The target is a carrier domain-containing protein from Pseudonocardiales.

Target sequence (possibly a single domain): MTTDQILAEIRAMLIEIIGSEYALGLDIGMDTSFDSDLQLESIEFVRLATMLADQYGNRVDFLEFLASKELDEIIEMTVGELVTYIANCSALADAIDG

Starting nanobody, numbered sequentially along the chain: EVKLVESGGGLVQPGGSLRLSCAASGFVSDILTMGWYRQTPGKQRDLVADILIGGIAKYGDSVKGRFTISRDNTKNTVYLQMNSLKPEDTAVYYCAALIFDGGLRKYWGQGTQVTVSS

Folding the sequences together gives this model.
């Protein structure tokens, strides 16, 4: 999977979560912050985690990814960090299966 | 104004147990993570245990298997059960939380002393 494919999929999930009306004012890209730009709260993080698990399966565990980070890193986390994490999980899973 | 209040520290012999509590009070809308860090004089605060929304717990390597963190969302409270305590566990234990308050913000408690000595 390419980074561009993953970003497009994440963008669609985020638009679903925050609503298309709010998303019209945003340019969701690799540098977009979950907190400062998207203003996600706990229920929305959990909803995203569910959508990621449905899309990518057991090779991706978003809540475990969050748990691995230092507190300041969670506050500052970007969409690009999630895209990179998913790309790495997919590459590792392909290597094991292949 | 959000405050984190720790309790349950004290003096205990090696091999003993303590249970720490930390309650978030004030205007608290939503807590992403709550947990415990510890600090000895002259050193940085080290992770002891942290528990994320959804119940995923993370432990420092030196306490894994001996300490258990749990969370009561109805009381905005986190608990740390500390078993098989060692002199090396002696430190000031700080509660820490990430709380949504007009944005995601980090909060610290005042600290509670745990001393393990024979």
């Amino acid at each position: 999977m390419t980074t561009d494919q993953i970003l497009a999929e994440i963008r669609a999930m985020l638009i679903e979560i925050i609503g298309s009306e709010y998303a019209l004012g945003l340019d969701i890209g690799m540098d977009t912050s979950f907190d400062s730009d998207l203003q996600l709260e706990s229920i929305e993080f959990v909803r995203l985690a569910t959508m990621l698990a449905d899309q990518y399966g057991n090779r991706v565990d978003f809540l475990e990814f969050l748990a691995s980070k230092e507190l300041d890193e969670i506050i500052e986390m970007t969409v690009g960090e999630l895209v990179t994490y998913i790309a790495n999980c997919s590459a590792l899973a392909d290597a094991i299966d292949g | 104004e959000v405050k984190l209040v720790e309790s349950g520290g004290g003096l205990v012999q090696p091999g003993g147990s303590l249970r720490l509590s930390c309650a978030a009070s004030g205007f608290v809308s939503d807590i992403l993570t709550m947990g415990w860090y510890r600090q000895t004089p002259g050193k940085q605060r080290d992770l002891v245990a942290d528990i994320l929304i959804g119940g995923i717990a993370k432990y420092g390597d030196s306490v894994k298997g001996r300490f258990t963190i749990s969370r009561d969302n109805t009381k905005n409270t986190v608990y740390l059960q500390m078993n098989s305590l060692k002199p090396e566990d002696t430190a000031v234990y700080y509660c820490a939380a990430l709380i949504f308050d007009g944005g995601l913000r980090k909060y610290w408690g005042q600290g509670t002393q745990v001393t393990v000595s024979s």

Every structure and effect described here is a prediction, and none rests on a binding measurement.

## Round 1: I31L + L104I

The pair I31L + L104I ranks far worse than the starting design. Ile31 in CDR1 only grazes target Ser42, whereas Leu104 in CDR3 lies against target Asp35 and Ile75 and hydrogen-bonds to Asp35 through its backbone. Although both mutations preserve size and hydrophobicity, the variant cannot be placed reliably, and either could be responsible.

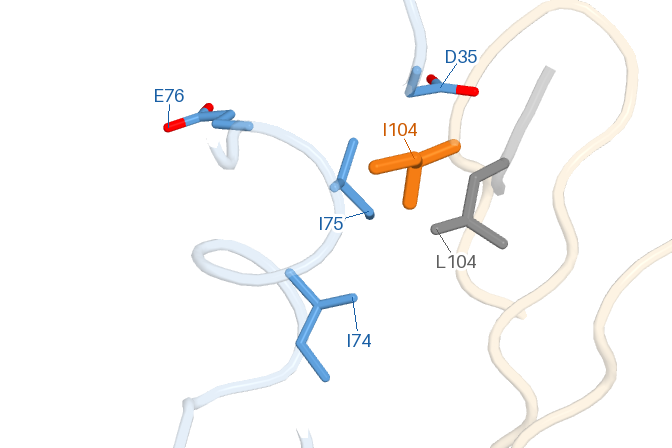
L104I overlaid on the earlier pose, with the old side chain gray, the new one orange, and target Asp35, Ile74, Ile75 and Glu76 blue. The close-ups each come from a single predicted structure, whose polar contacts are dashed; the text goes by what most predictions agree on, which may be fewer bonds.

## Round 2: D30S

D30S is predicted to bind more weakly than the start. Asp30 in CDR1 sits near the like-charged target Glu41 but hydrogen-bonds to both the backbone and side chain of target Ser42. Serine gives no dependable pose, suggesting that those bonds outweigh the repulsion.

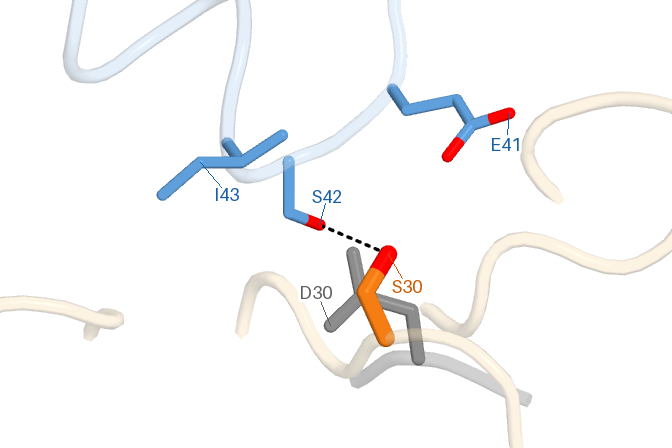
D30S beside target Glu41, Ser42 and Ile43.

## Round 3: F100H

F100H ranks better and becomes the current lead. Phe100 in CDR3 rests against target Leu40, Glu41, Ser42 and Phe45. Histidine keeps the Glu41 contact and hydrogen-bonds to the Leu40 backbone, while binder Leu32 now meets Ser42. A compact polar ring may better suit this acidic loop.

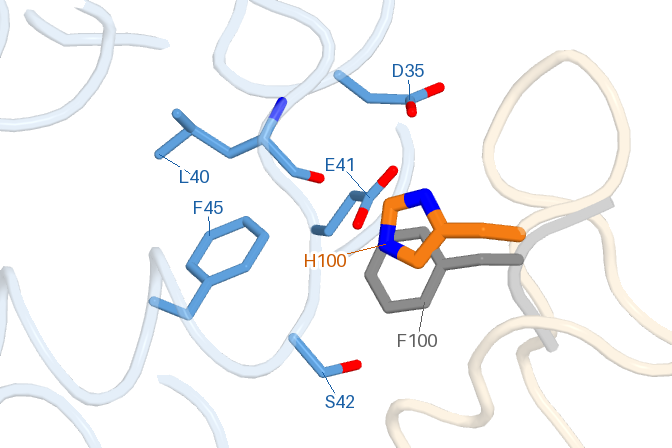
F100H among target Asp35, Leu40, Glu41, Ser42 and Phe45.

## Round 4: L32N + L104F

With L32N + L104F, the nanobody is predicted to bind much more weakly than the current lead. Leu32 in CDR1, which touches target Ser42, becomes polar, and Leu104 becomes bulkier beside target Asp35 and Ile75. No credible complex emerges to separate the two effects.

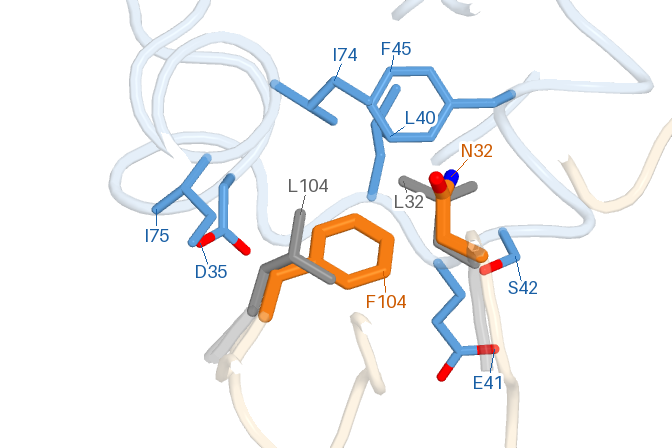
L32N + L104F with target Asp35, Ser42, Phe45 and Ile75.

## Round 5: L32T + G103F

L32T + G103F ranks far worse. Thr32 replaces leucine's packing against target Ser42 with a hydrogen bond. In CDR3, Gly103 hardly reaches target Asp35, while Phe103 covers Asp35, Ser36 and Gln39. Covering polar groups with a hydrophobic ring could be costly, as could losing Leu32.

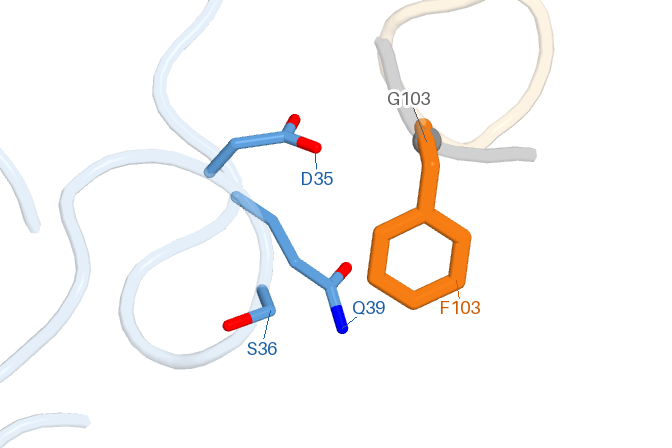
G103F beside target Asp35, Ser36 and Gln39.

## Round 6: T33A

The T33A variant is predicted to bind more weakly. Thr33 in CDR1 brushes target Leu71 and Ile74, and alanine brushes only Leu71. Binder Leu32 and Leu52 gain contacts with target Phe45 and Ala67, respectively, so the contacts do not clearly explain the decline.

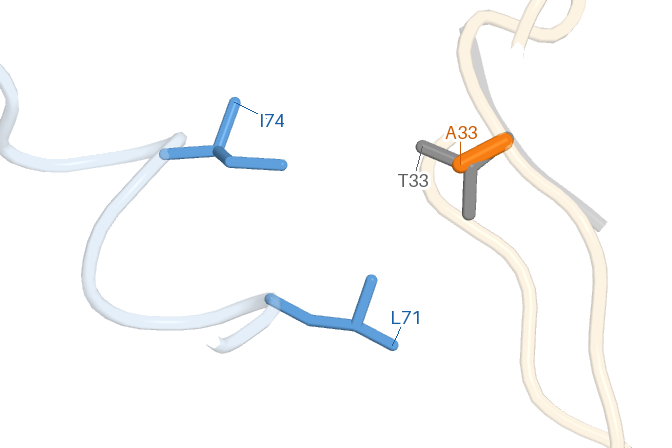
T33A near target Leu71 and Ile74.

## Round 7: H100K + L104K

H100K + L104K ranks far worse than the current lead. Flexible, charged side chains replace the histidine at target Leu40 and Glu41 and the leucine at target Asp35 and Ile75. The binding mode becomes uncertain, so positive charge near these acids appears insufficient to replace the original fit.

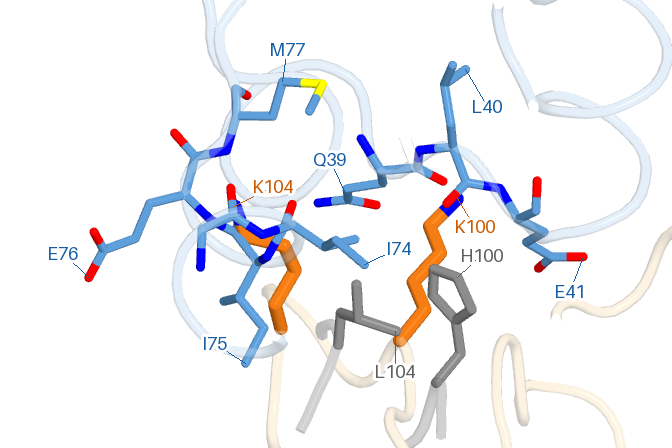
H100K + L104K overlaid on the earlier pose, near target Leu40, Glu41, Ile75 and Glu76.

## Round 8: I53Y + I56V

Adding I53Y + I56V gives a design predicted to bind more tightly, and both CDR2 mutations join F100H in the current lead. Ile53 touches only target Ser42, while Tyr53 extends to Ile43 and Val46. Val56 retains isoleucine's contacts with target Leu63 and Glu64, and binder Leu32 picks up target Phe45. Tyrosine's wider hydrophobic coverage is a plausible cause, although neither mutation is tested alone.

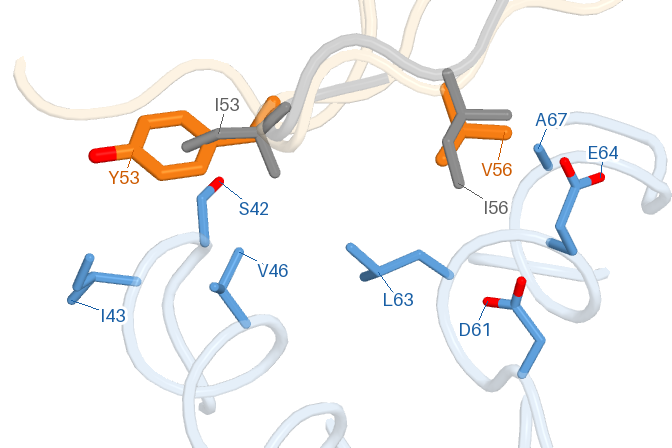
I53Y + I56V with target Ser42, Ile43, Val46, Leu63 and Glu64.

## Round 9: Y53F + K58L

Y53F + K58L ranks far worse. Phe53 keeps target Ser42 and Ile43 but loses Val46. In CDR2, Lys58 contacts target Ser68 and hydrogen-bonds to its backbone, whereas Leu58 simply rests on Ala67. The nanobody shifts, losing the packing of Asp30 on target Ser42 and of Val56 on target Glu64. Either deleted polar group may help hold the orientation.

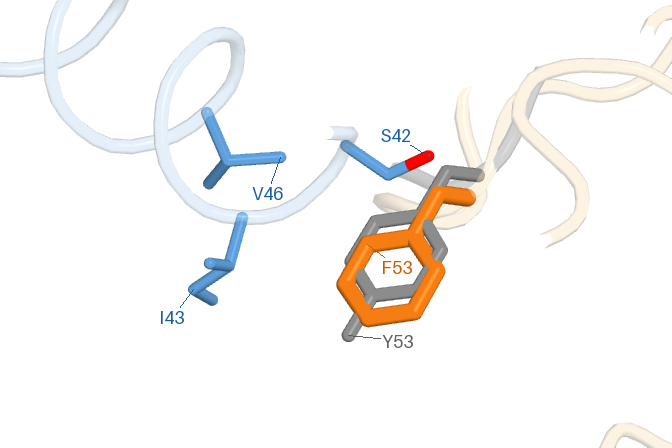
Y53F beside target Ser42, Ile43 and Val46.

## Round 10: L104T + K106Y

The CDR3 pair L104T + K106Y is predicted to bind much more weakly. Threonine offers less hydrophobic surface than Leu104 presents to target Ile75. Lys106 lies along target Leu71 and forms a salt bridge with Asp72, which tyrosine cannot reproduce. Either loss might explain why the variant has no well-defined pose.

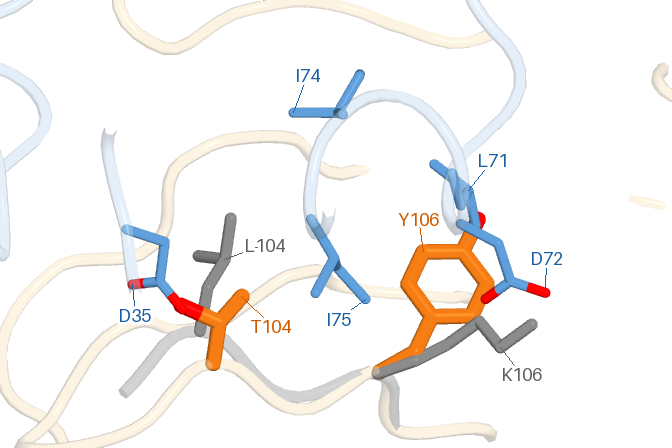
L104T + K106Y overlaid on the earlier pose, near target Asp35, Leu71, Asp72 and Ile75.

## Round 11: H100W + G103H

With H100W + G103H, the design ranks far worse. Both mutations add bulk, one where His100 meets target Leu40 and Glu41, the other where Gly103 skims target Asp35. Crowding or reduced CDR3 flexibility is possible, but the modelled complex is too uncertain to tell.

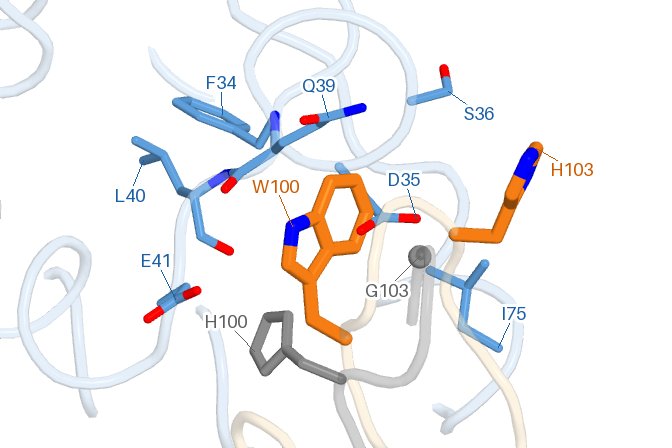
H100W + G103H overlaid on the earlier pose, near target Asp35, Gln39, Leu40 and Glu41.

## Round 12: Y53I + H100F

Y53I + H100F, which restores two starting residues, is predicted to bind much more weakly. It removes the tyrosine spanning target Ser42, Ile43 and Val46 and the histidine bonded to target Leu40. No reliable placement remains, consistent with the earlier gains involving these positions.

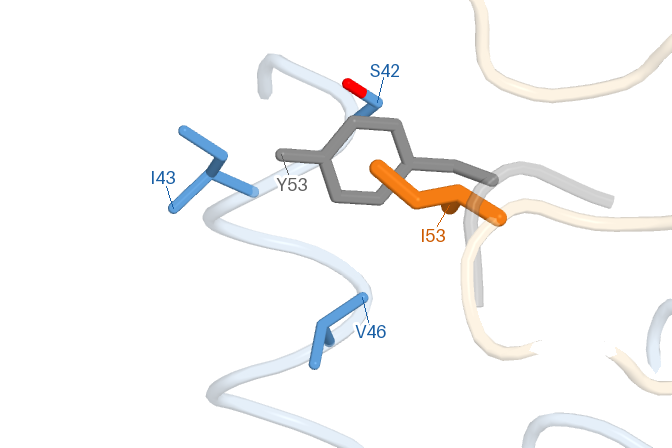
Y53I beside target Ser42, Ile43 and Val46.

## Round 13: A57T + D101N

A57T + D101N ranks better, and both mutations enter the current lead. Neither position 57 in CDR2 nor 101 in CDR3 contacts the target consistently, before or after. Binder Ile31 and Leu32 lose backbone hydrogen bonds to target Ser42, and Leu32 leaves Phe45, so contacts do not explain the gain. Altered loop shape or less negative charge facing an acidic target might contribute.

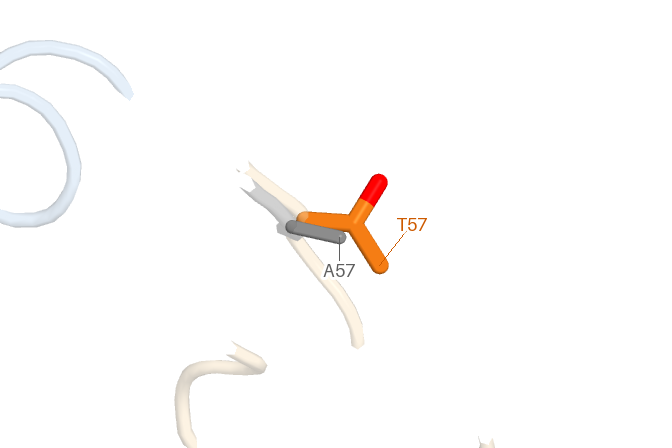
A57T, with no target residue close enough to draw.

## Round 14: Y53I + H100F

On the updated lead, Y53I + H100F again ranks far worse. Ile53 touches target Ser42 and Val46 but lacks tyrosine's Ile43 contact. His100 now contacts only target Glu41, while Phe100 adds Leu40, Ser42 and Phase45. Binder Lys58 also gains a hydrogen bond to the target's Ala67 backbone. These additions apparently fail to compensate.

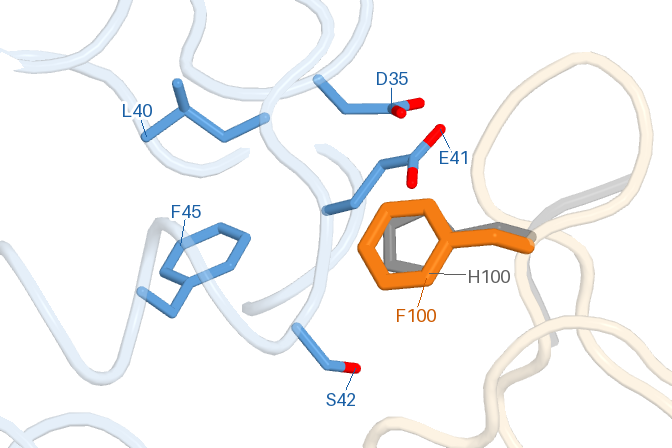
H100F among target Asp35, Leu40, Glu41, Ser42 and Phase45.

## Round 15: L98W

L98W is predicted to bind much more weakly than the current lead. Leu98 in CDR3 nestles against the hydrophobic patch of target Leu71, Ile74 and Ile75. Tryptophan yields no trustworthy pose, probably because its ring is too large for this space.

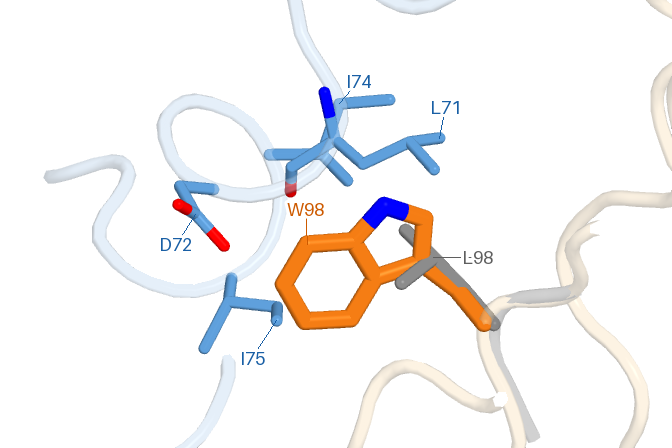
L98W overlaid on the earlier pose, near target Leu71, Asp72, Ile74 and Ile75.

## Round 16: L52I + H100F

The combination L52I + H100F ranks far worse. In CDR2, Leu52 contacts target Leu63 and Leu66, while Ile52 trades Leu63 for Ala67. Phe100 keeps target Glu41 and adds Ser42 and Phase45. Binder Lys58 moves its packing and hydrogen bond from target Ser68 to Ala67. Different branching at position 52 may disturb CDR2, though that effect is not isolated.

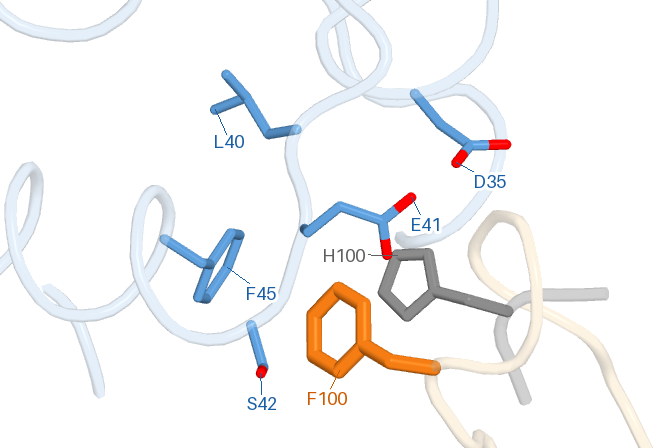
H100F with target Asp35, Leu40, Glu41, Ser42 and Phase45.

## Round 17: H100F

On its own, H100F is predicted to bind more weakly. Phenylalanine touches target Leu40 and Ser42 as well as histidine's partner Glu41, suggesting that a polar ring matters more here than extra packing. The decline is smaller than in rounds 14 and 16, implying that Y53I and L52I each add a penalty alongside Phe100.

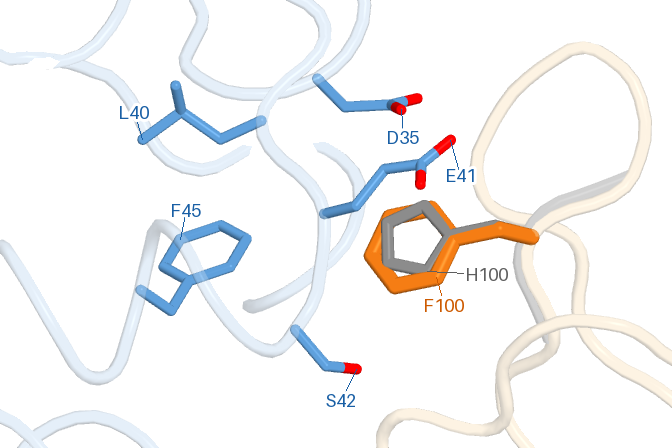
H100F beside target Asp35, Leu40, Glu41, Ser42 and Phase45.

## Final design and target preferences

The best design is the lead from round 13, carrying I53Y + I56V + A57T + F100H + D101N. It ranks far better than the start, and its interface is predicted with confidence.

Final sequence: EVKLVESGGGLVQPGGSLRLSCAASGFVSDILTMGWYRQTPGKQRDLVADILYGGVTKYGDSVKGRFTISRDNTKNTVYLQMNSLKPEDTAVYYCAALIHNGGLRKYWGQGTQVTVSS

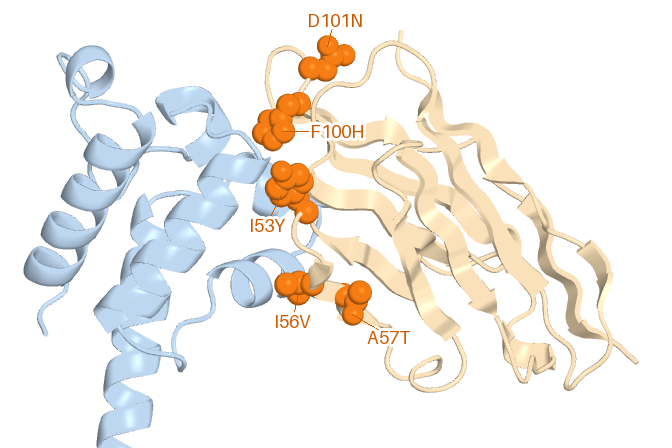
The final complex, with the target pale blue, the binder pale orange and the mutated side chains as orange spheres.

The predictions favor moderately sized aliphatic side chains against the target's helices: Leu52 on Leu63 and Leu66, Val56 on Leu63, Glu64 and Ala67, Leu98 on Leu71, Ile74 and Ile75, and Leu104 on Asp35 and Ile75. Binder Tyr53 spans target Ser42, Ile43 and Val46, while Leu32 meets target Ser42 and framework Tyr37 meets target Leu71.

Around this packing, they favor specific polar partners on the binder: Asp30 hydrogen-bonded to Ser42, Lys58 to the Ser68 backbone, Lys106 paired with Asp72, and the compact His100 beside Glu41. Thr33 and the Thr57 and Asn101 pair are preferred despite little or no direct contact.

The clearest choices to avoid are tryptophan at 98, phenylalanine at 100, serine at 30 and alanine at 33. Replacing Leu32, Leu52, Tyr53, Lys58, Gly103, Leu104 or Lys106 is also disfavored, although that evidence comes from paired mutations. On this surface, matching shape and polarity appears to count for more in the predictions than adding contacts.